# Designing a minibinder for a Mycoplasma DUF386 protein

The target is a DUF386 family protein from Mycoplasma.

Target sequence: MIYDKIINASNYQFSDDANGQKINRALSLIQLIDINKISAGMTEIMDGIFLVKKDFESNYEEKFGEIHQRTVDIHLYGGDCNEIIYFDNDTKVTKENTLDSFLDKDVAFVKVDEYQNSVILKDGYFALFLPKEFHAPKIADSNLSKINKIIVKIKLD

Starting binder: QRLSADELAAFKVRLRAMMPRFFELKDSGELTQEFTEQLKDALNEYLDEAFGSGDAEERWADY

Folding the sequences together gives this model.
């Protein structure tokens, strides 16, 4: 995972293969996006790079998150409030921990007993999660039931 | 005044033609601030029109 300021995004260089170049291009594109020009929905801005803006709820008592097999996520501040994103590199998808799985969306929702690590996603920052990395986005403000967030989804080959 | 569906599709084609050139210039060290601002302006105009017109897909809205 990477957590940094958007102004530093193009300092990260992935491999020269097709998948690495797709990630490198997405990191350059997030520096150009005006979040005020985006409303709810999704569009493909480049082949395999999707920009998603959505409202989400995450004030559940259960501890769970998501894992992708072939998708890189870049999480961006949506303009409403700060977000806590829990993550680790130890949690794997198993029969026992899977709450739900959607192959067509490349996502498995998995239960954990404890969260291990966190970052605070705030204005001017991004958080990048590679395939197979567990991440659990949560609303930081307990008085909110929904926040608006932006995700760049990068479909690897 | 919103773009028509045909105008928005044509705008998307033009925007997608600019992006390969942007990355080509960036990789060669020949990218100018002027071209970067042109792409930034085109990208954000497209996003404003695409989401405002309802052309955006909902398939990934869940996660």

Every structure and binding outcome here comes from computation, not experiment.

## 1. Binder Lys26 and Glu57

Problem: What happens with histidine in place of Lys26 and phenylalanine in place of Glu57? Lys26 grazes target Ser10 and Ser28, while Glu57, in the binder's tail, packs against target Met42 and shares a backbone hydrogen bond with it.

Solution: Predicted affinity decreases sharply, and no reliable binding pose emerges. Either substitution could be responsible, so the starting design remains the baseline.

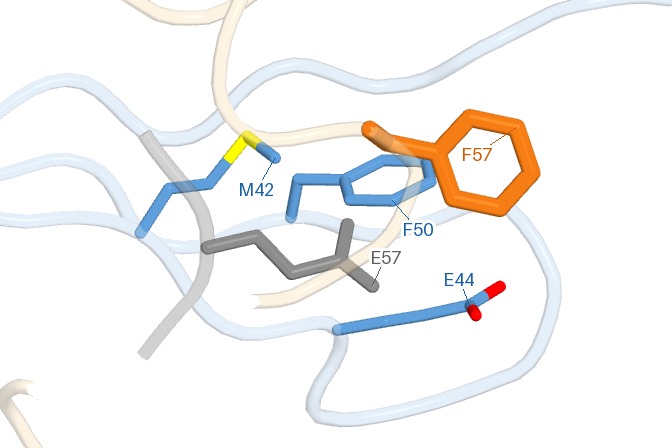
Phenylalanine in place of Glu57, overlaid on the earlier design's pose near Met42, Glu44 and Phe50, with the old side chain gray, the new one orange and target residues blue. Only one of the repeated predictions is pictured each time, with dashes for its possible hydrogen bonds; a bond that most other predictions lack is treated as absent in the text.

## 2. Binder Ala56 and Asp62

Problem: Can the tail take isoleucine in place of Ala56 and glutamate in place of Asp62? Ala56 rests on target Gly41, and Asp62 makes a backbone hydrogen bond to target Lys54.

Solution: Predicted affinity holds about steady, and the baseline stays. Ile56 still meets Gly41, and Glu62 forms a salt bridge with Lys54. Binder Asp48 loses a backbone bond to target Lys37, which may offset any gain.

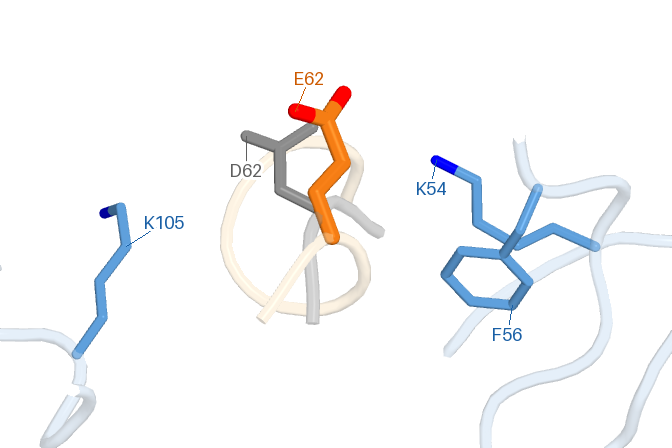
Glutamate in place of Asp62, with target Lys54, Phe56 and Lys105.

## 3. Binder Met19 and Arg59

Problem: What about glycine in place of Met19 and proline in place of Arg59? Met19, on the first helix, packs against target Ile45 and Met46; Arg59 only skims target Met42 and Lys105.

Solution: Predicted affinity decreases, so neither is kept. Pro59 settles against Met42, but Gly19 hardly reaches Met46. Glycine removes a hydrophobic side chain and tends to loosen helices, making it a plausible cause.

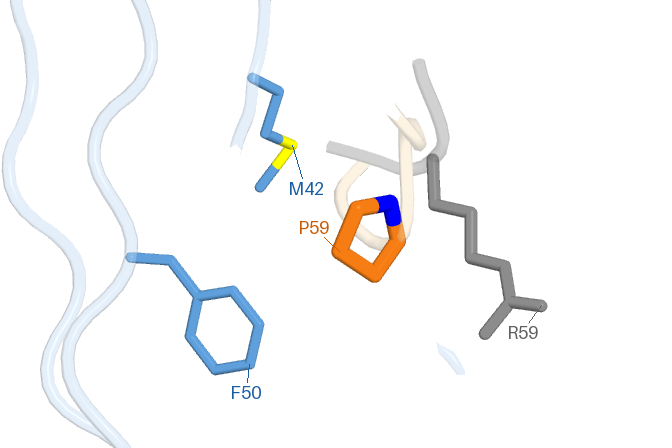
Proline in place of Arg59, with target Met42 and Phe50.

## 4. Binder Arg16 and Arg59

Problem: How does phenylalanine in place of Arg16 fare alongside proline in place of Arg59? Arg16 holds target Glu44 through a salt bridge and a hydrogen bond to its backbone, while Arg59 has only its glancing contacts.

Solution: Predicted affinity increases, and this variant becomes the baseline. Phe16 lies against target Glu44, Ile45 and Met46, and Pro59 meets target Lys54. Binder Lys12 takes over the salt bridge, so the pair may add hydrophobic packing without sacrificing the charge interaction.

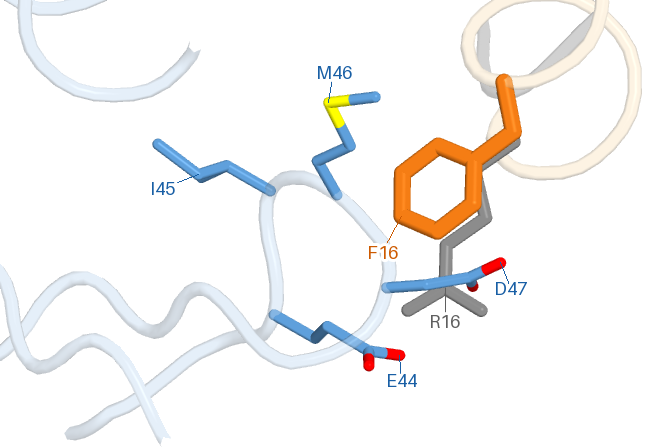
Phenylalanine in place of Arg16, with target Glu44, Ile45, Met46 and Asp47.

## 5. Binder Met19, Lys40 and Tyr63

Problem: What follows from alanine in place of Met19, arginine in place of Lys40 and glutamine in place of Tyr63? On the target, Met19 touches Leu29 and Met46, Lys40 touches Leu32, and Tyr63 touches Phe102 and Phe109.

Solution: The variant is set aside as predicted affinity decreases. Ala19 keeps only Met46, and Gln63 leaves both rings for target Phe56 and Glu66. Arg40 adds a hydrogen bond to the backbone of target Gln31, apparently too little to repay the lost packing.

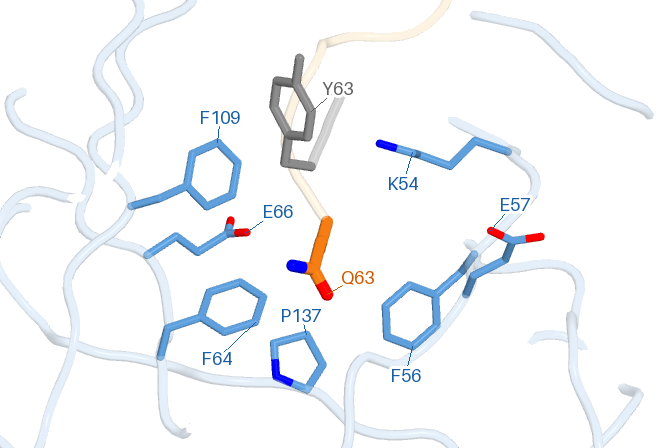
Glutamine in place of Tyr63, with target residues including Phe56, Glu66 and Phe109.

## 6. Binder Trp60

Problem: What does phenylalanine in place of Trp60 do? The tryptophan lies against target Phe50, Lys153 and Lys155.

Solution: Predicted affinity decreases, and tryptophan stays. Phe60 keeps Phe50 and Lys155 but trades Lys153 for target Met42. The broader indole ring probably covers the long lysine side chains better.

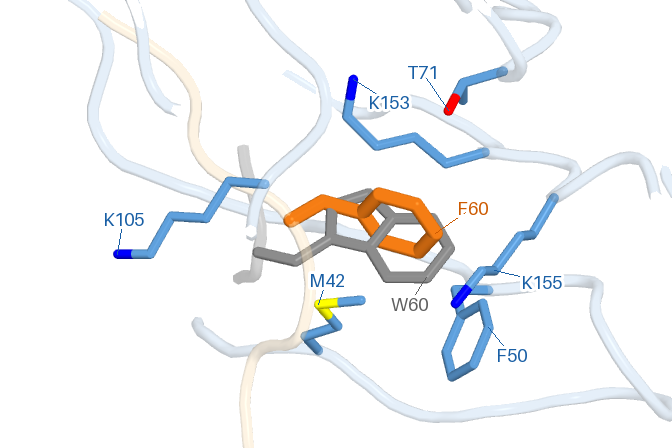
Phenylalanine in place of Trp60, with target residues including Met42, Phe50, Lys153 and Lys155.

## 7. Binder Phe16, Glu58 and Pro59

Problem: What comes of tyrosine in place of Phe16, proline in place of Glu58 and phenylalanine in place of Pro59? Phe16 covers target Glu44 through Met46, Glu58 brushes target Met42, and Pro59 meets target Lys54.

Solution: A large decrease in predicted affinity leaves the baseline standing. Tyr16 hydrogen bonds to the Glu44 backbone but loses Met46, and binder Lys12 loses its salt bridge. Phe59 moves to Met42, which Pro58 only brushes. Disruption around Glu44 may contribute, as may a reshaped tail.

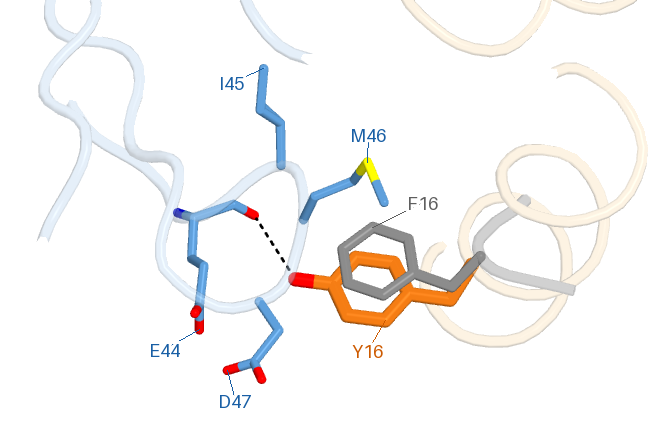
Tyrosine in place of Phe16, with target Glu44, Ile45, Met46 and Asp47.

## 8. Binder Phe22, Phe23 and Glu57

Problem: What if we put threonine in place of Phe22, leucine in place of Phe23 and aspartate in place of Glu57? Phe22 grazes target Leu32, Phe23 sits among target Arg25, Ser28, Leu29 and Met46, and Glu57 bonds to the backbone of target Met42.

Solution: Predicted affinity decreases steeply, with no dependable pose, and the variant is dropped. Removing two neighboring rings may weaken both the interface and the binder's own core.

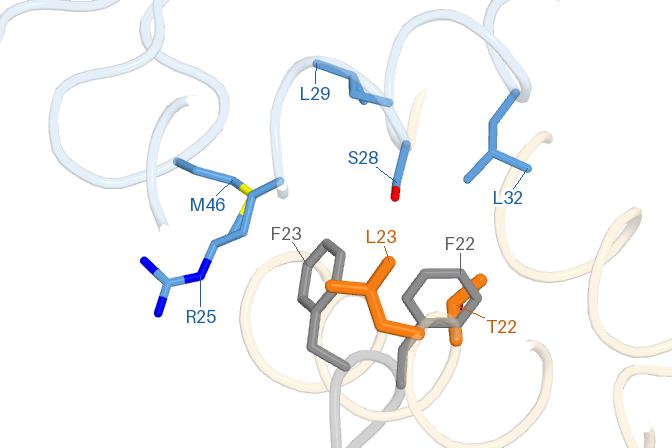
Leucine in place of Phe23 and threonine in place of Phe22, with target Arg25, Ser28, Leu29, Leu32 and Met46.

## 9. Binder Phe22, Glu57 and Asp62

Problem: How about leucine in place of Phe22, lysine in place of Glu57 and asparagine in place of Asp62? Phe22 skims target Leu32, Glu57 pairs with target Met42, and Asp62 bonds to target Lys54 and Lys105.

Solution: The baseline stays, because predicted affinity decreases greatly. Leu22 still skims Leu32 and Lys57 keeps the backbone bond, but Asn62 loses both the Lys54 hydrogen bond and the Lys105 salt bridge. Removing two acids and adding a positive charge probably suits this lysine-rich surface poorly.

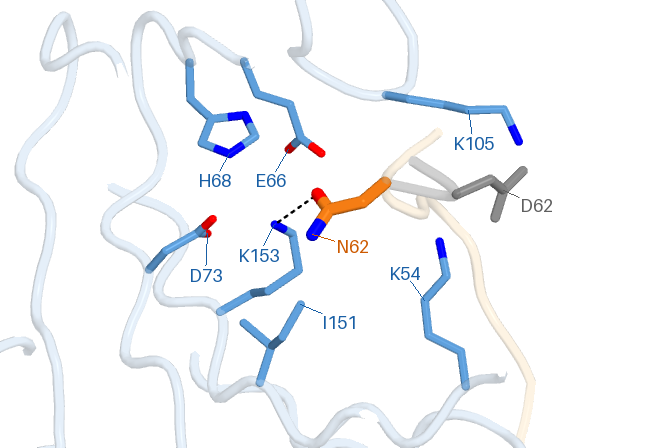
Asparagine in place of Asp62, with target residues including Lys54, Lys105 and Lys153.

## 10. Binder Lys26, Phe51 and Tyr63

Problem: What is the effect of serine in place of Lys26, leucine in place of Phe51 and tryptophan in place of Tyr63? Lys26 is peripheral, Phe51 spans target Ile38 through Thr43, and Tyr63 meets target Phe102 and Phe109.

Solution: Predicted affinity decreases, and none is adopted. Ser26 makes no lasting contact, binder Leu51 loses target Ala40 and a backbone bond to Ser39, and Trp63 exchanges Phe102 for target Lys105 and Val107. Binder Glu57 also loses its bond to Met42, so a looser hold on that stretch may matter.

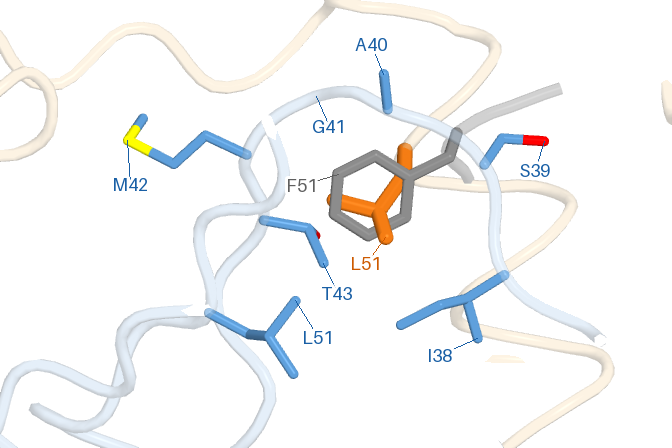
Leucine in place of Phe51, with target Ile38 through Thr43 and Leu51.

## 11. Binder Leu47

Problem: Does isoleucine in place of Leu47 matter? This residue on the second helix packs only against target Leu51.

Solution: It does: predicted affinity increases, giving a new baseline. Ile47 keeps Leu51 and also reaches target Ile33, Ile38 and Ile45. The two side chains are the same size, so branching nearer the backbone likely fits this hydrophobic pocket better.

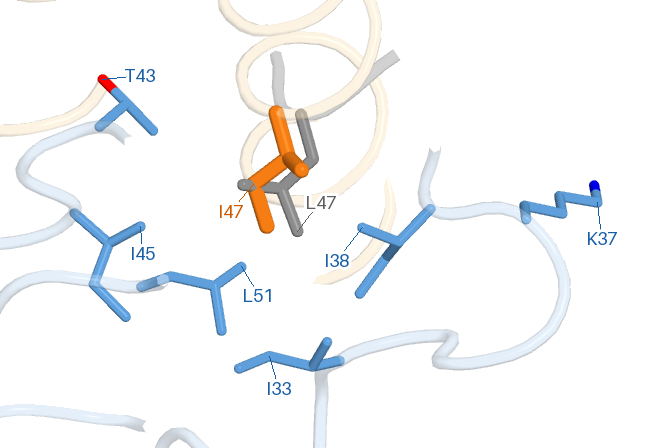
Isoleucine in place of Leu47, with target residues including Ile33, Ile38, Ile45 and Leu51.

## 12. Binder Tyr46

Problem: What changes with glycine in place of Tyr46? The tyrosine packs against target Thr43 and hydrogen bonds to it.

Solution: Predicted affinity decreases dramatically, and no credible pose remains, so tyrosine is retained. Glycine can supply neither side-chain interaction and may also destabilize the second helix.

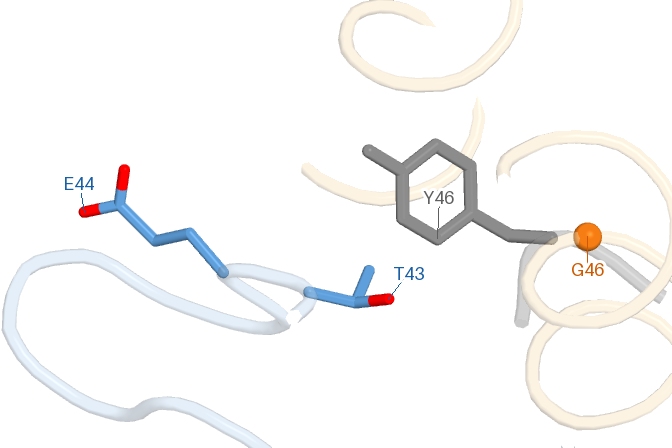
Glycine in place of Tyr46, with target Thr43 and Glu44.

## 13. Binder Leu43 and Phe51

Problem: What results from lysine in place of Leu43 and alanine in place of Phe51? Leu43 touches target Ile45, while Phe51 covers target Ile38 through Thr43 and Leu51.

Solution: With a large decrease in predicted affinity and no trustworthy pose, the variant is discarded. Putting a charge on a hydrophobic surface and removing a large anchor could each explain it.

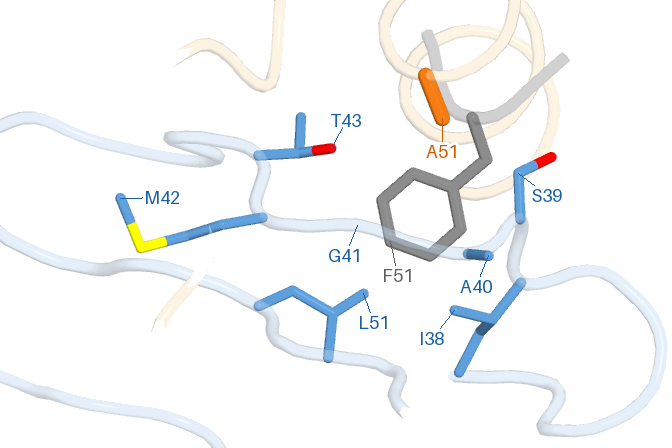
Alanine in place of Phe51, with target Ile38 through Thr43 and Leu51.

## 14. Binder Phe51, Glu57 and Pro59

Problem: What about methionine in place of Phe51, aspartate in place of Glu57 and leucine in place of Pro59? Phe51 covers the same broad patch, but in this baseline Glu57 only grazes target Gly41 and Pro59 has no consistent contact.

Solution: Predicted affinity increases, and all three enter the baseline. Met51 extends to target Val52 and Lys53 and forms a backbone bond with target Met42, as does binder Gly54. Asp57 makes a salt bridge with target Lys54, and Leu59 packs against target Met42, Phe50 and Val52. Together they appear to seat the tail more firmly, though their individual shares are unknown.

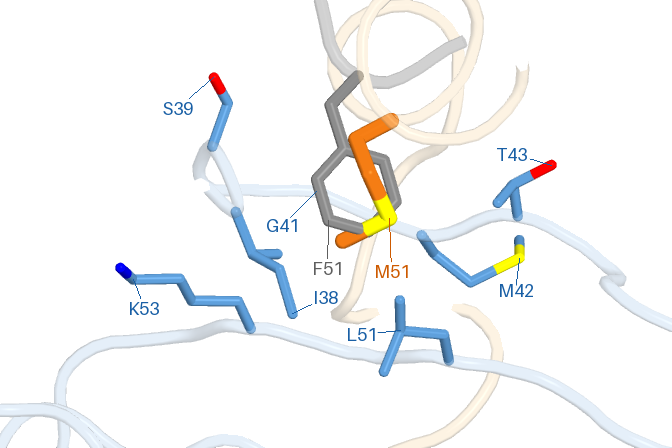
Methionine in place of Phe51, with target residues including Ile38, Met42, Leu51 and Lys53.

## 15. Binder Leu43, Asn44 and Glu58

Problem: What happens with tyrosine in place of Leu43, leucine in place of Asn44 and glutamine in place of Glu58? Leu43 meets target Ile45, Asn44 hydrogen bonds to the backbone of target Leu32 and Asp34, and Glu58 rests on target Met42.

Solution: Predicted affinity decreases sharply, so the baseline holds. Tyr43 gains target Leu29, Leu32 and Ile33, but binder Met19 and Phe23 lose Leu29, suggesting crowding. Leu44 packs on target Asp34 and Lys37 without either hydrogen bond, and Gln58 scarcely reaches Met42.

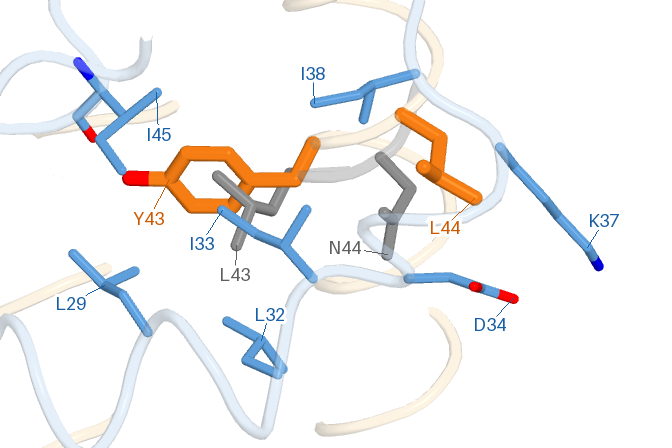
Tyrosine in place of Leu43 and leucine in place of Asn44, with target residues including Leu29, Leu32, Asp34 and Ile45.

## 16. Binder Asn44

Problem: What does leucine in place of Asn44 do alone? Besides its two hydrogen bonds, the asparagine packs against target Ile33 and Asp34.

Solution: Again predicted affinity decreases steeply, and asparagine stays. The pose shifts, leaving Leu44 in only faint contact. Asparagine's amide probably fixes the helix against the target backbone, which leucine cannot do. This substitution could by itself account for the previous result.

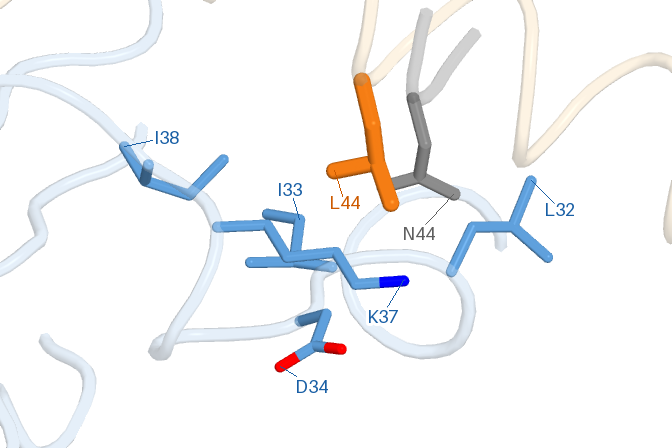
Leucine in place of Asn44, with target Leu32, Ile33, Asp34, Lys37 and Ile38.

## The resulting design

Variant 14 is the best overall, carrying Phe16, Ile47, Met51, Asp57 and Leu59. Its interface is confidently modelled, and its predicted affinity is far above the starting design's.

Final binder: QRLSADELAAFKVRLFAMMPRFFELKDSGELTQEFTEQLKDALNEYIDEAMGSGDADELWADY

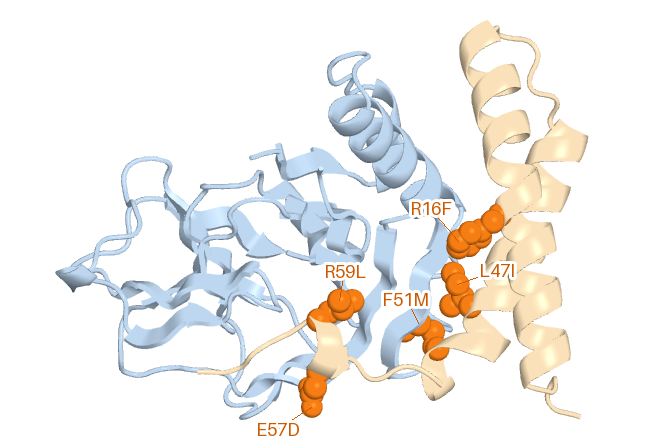
The final complex, with the target pale blue, the binder pale orange and side chains that differ from the start as orange spheres.

## What this target wants

The predictions favor hydrophobic coverage of target Leu29, Leu32, Ile33, Ile45, Met46 and Leu51. Binder Phe16, Met19 and Phe23 supply it from the first helix, and Leu43, Ile47 and Met51 from the second, with isoleucine preferred over leucine at 47.

They also favor well-placed polar groups: binder Asn44 against the target's Leu32 and Asp34 backbone, Tyr46 against target Thr43, and Lys12 beside target Glu44. In the tail, the best model pairs acids at 57 and 62 with target Lys54, while Leu59, Trp60 and Tyr63 pack against the target's strands.

The clearest substitutions to avoid, each tested alone, are leucine at binder position 44, glycine at 46 and phenylalanine at 60. Variants with several substitutions also argue, less firmly, against shrinking positions 19, 23 or 51 to much smaller side chains, placing a charge at 43, or removing the tail's acids.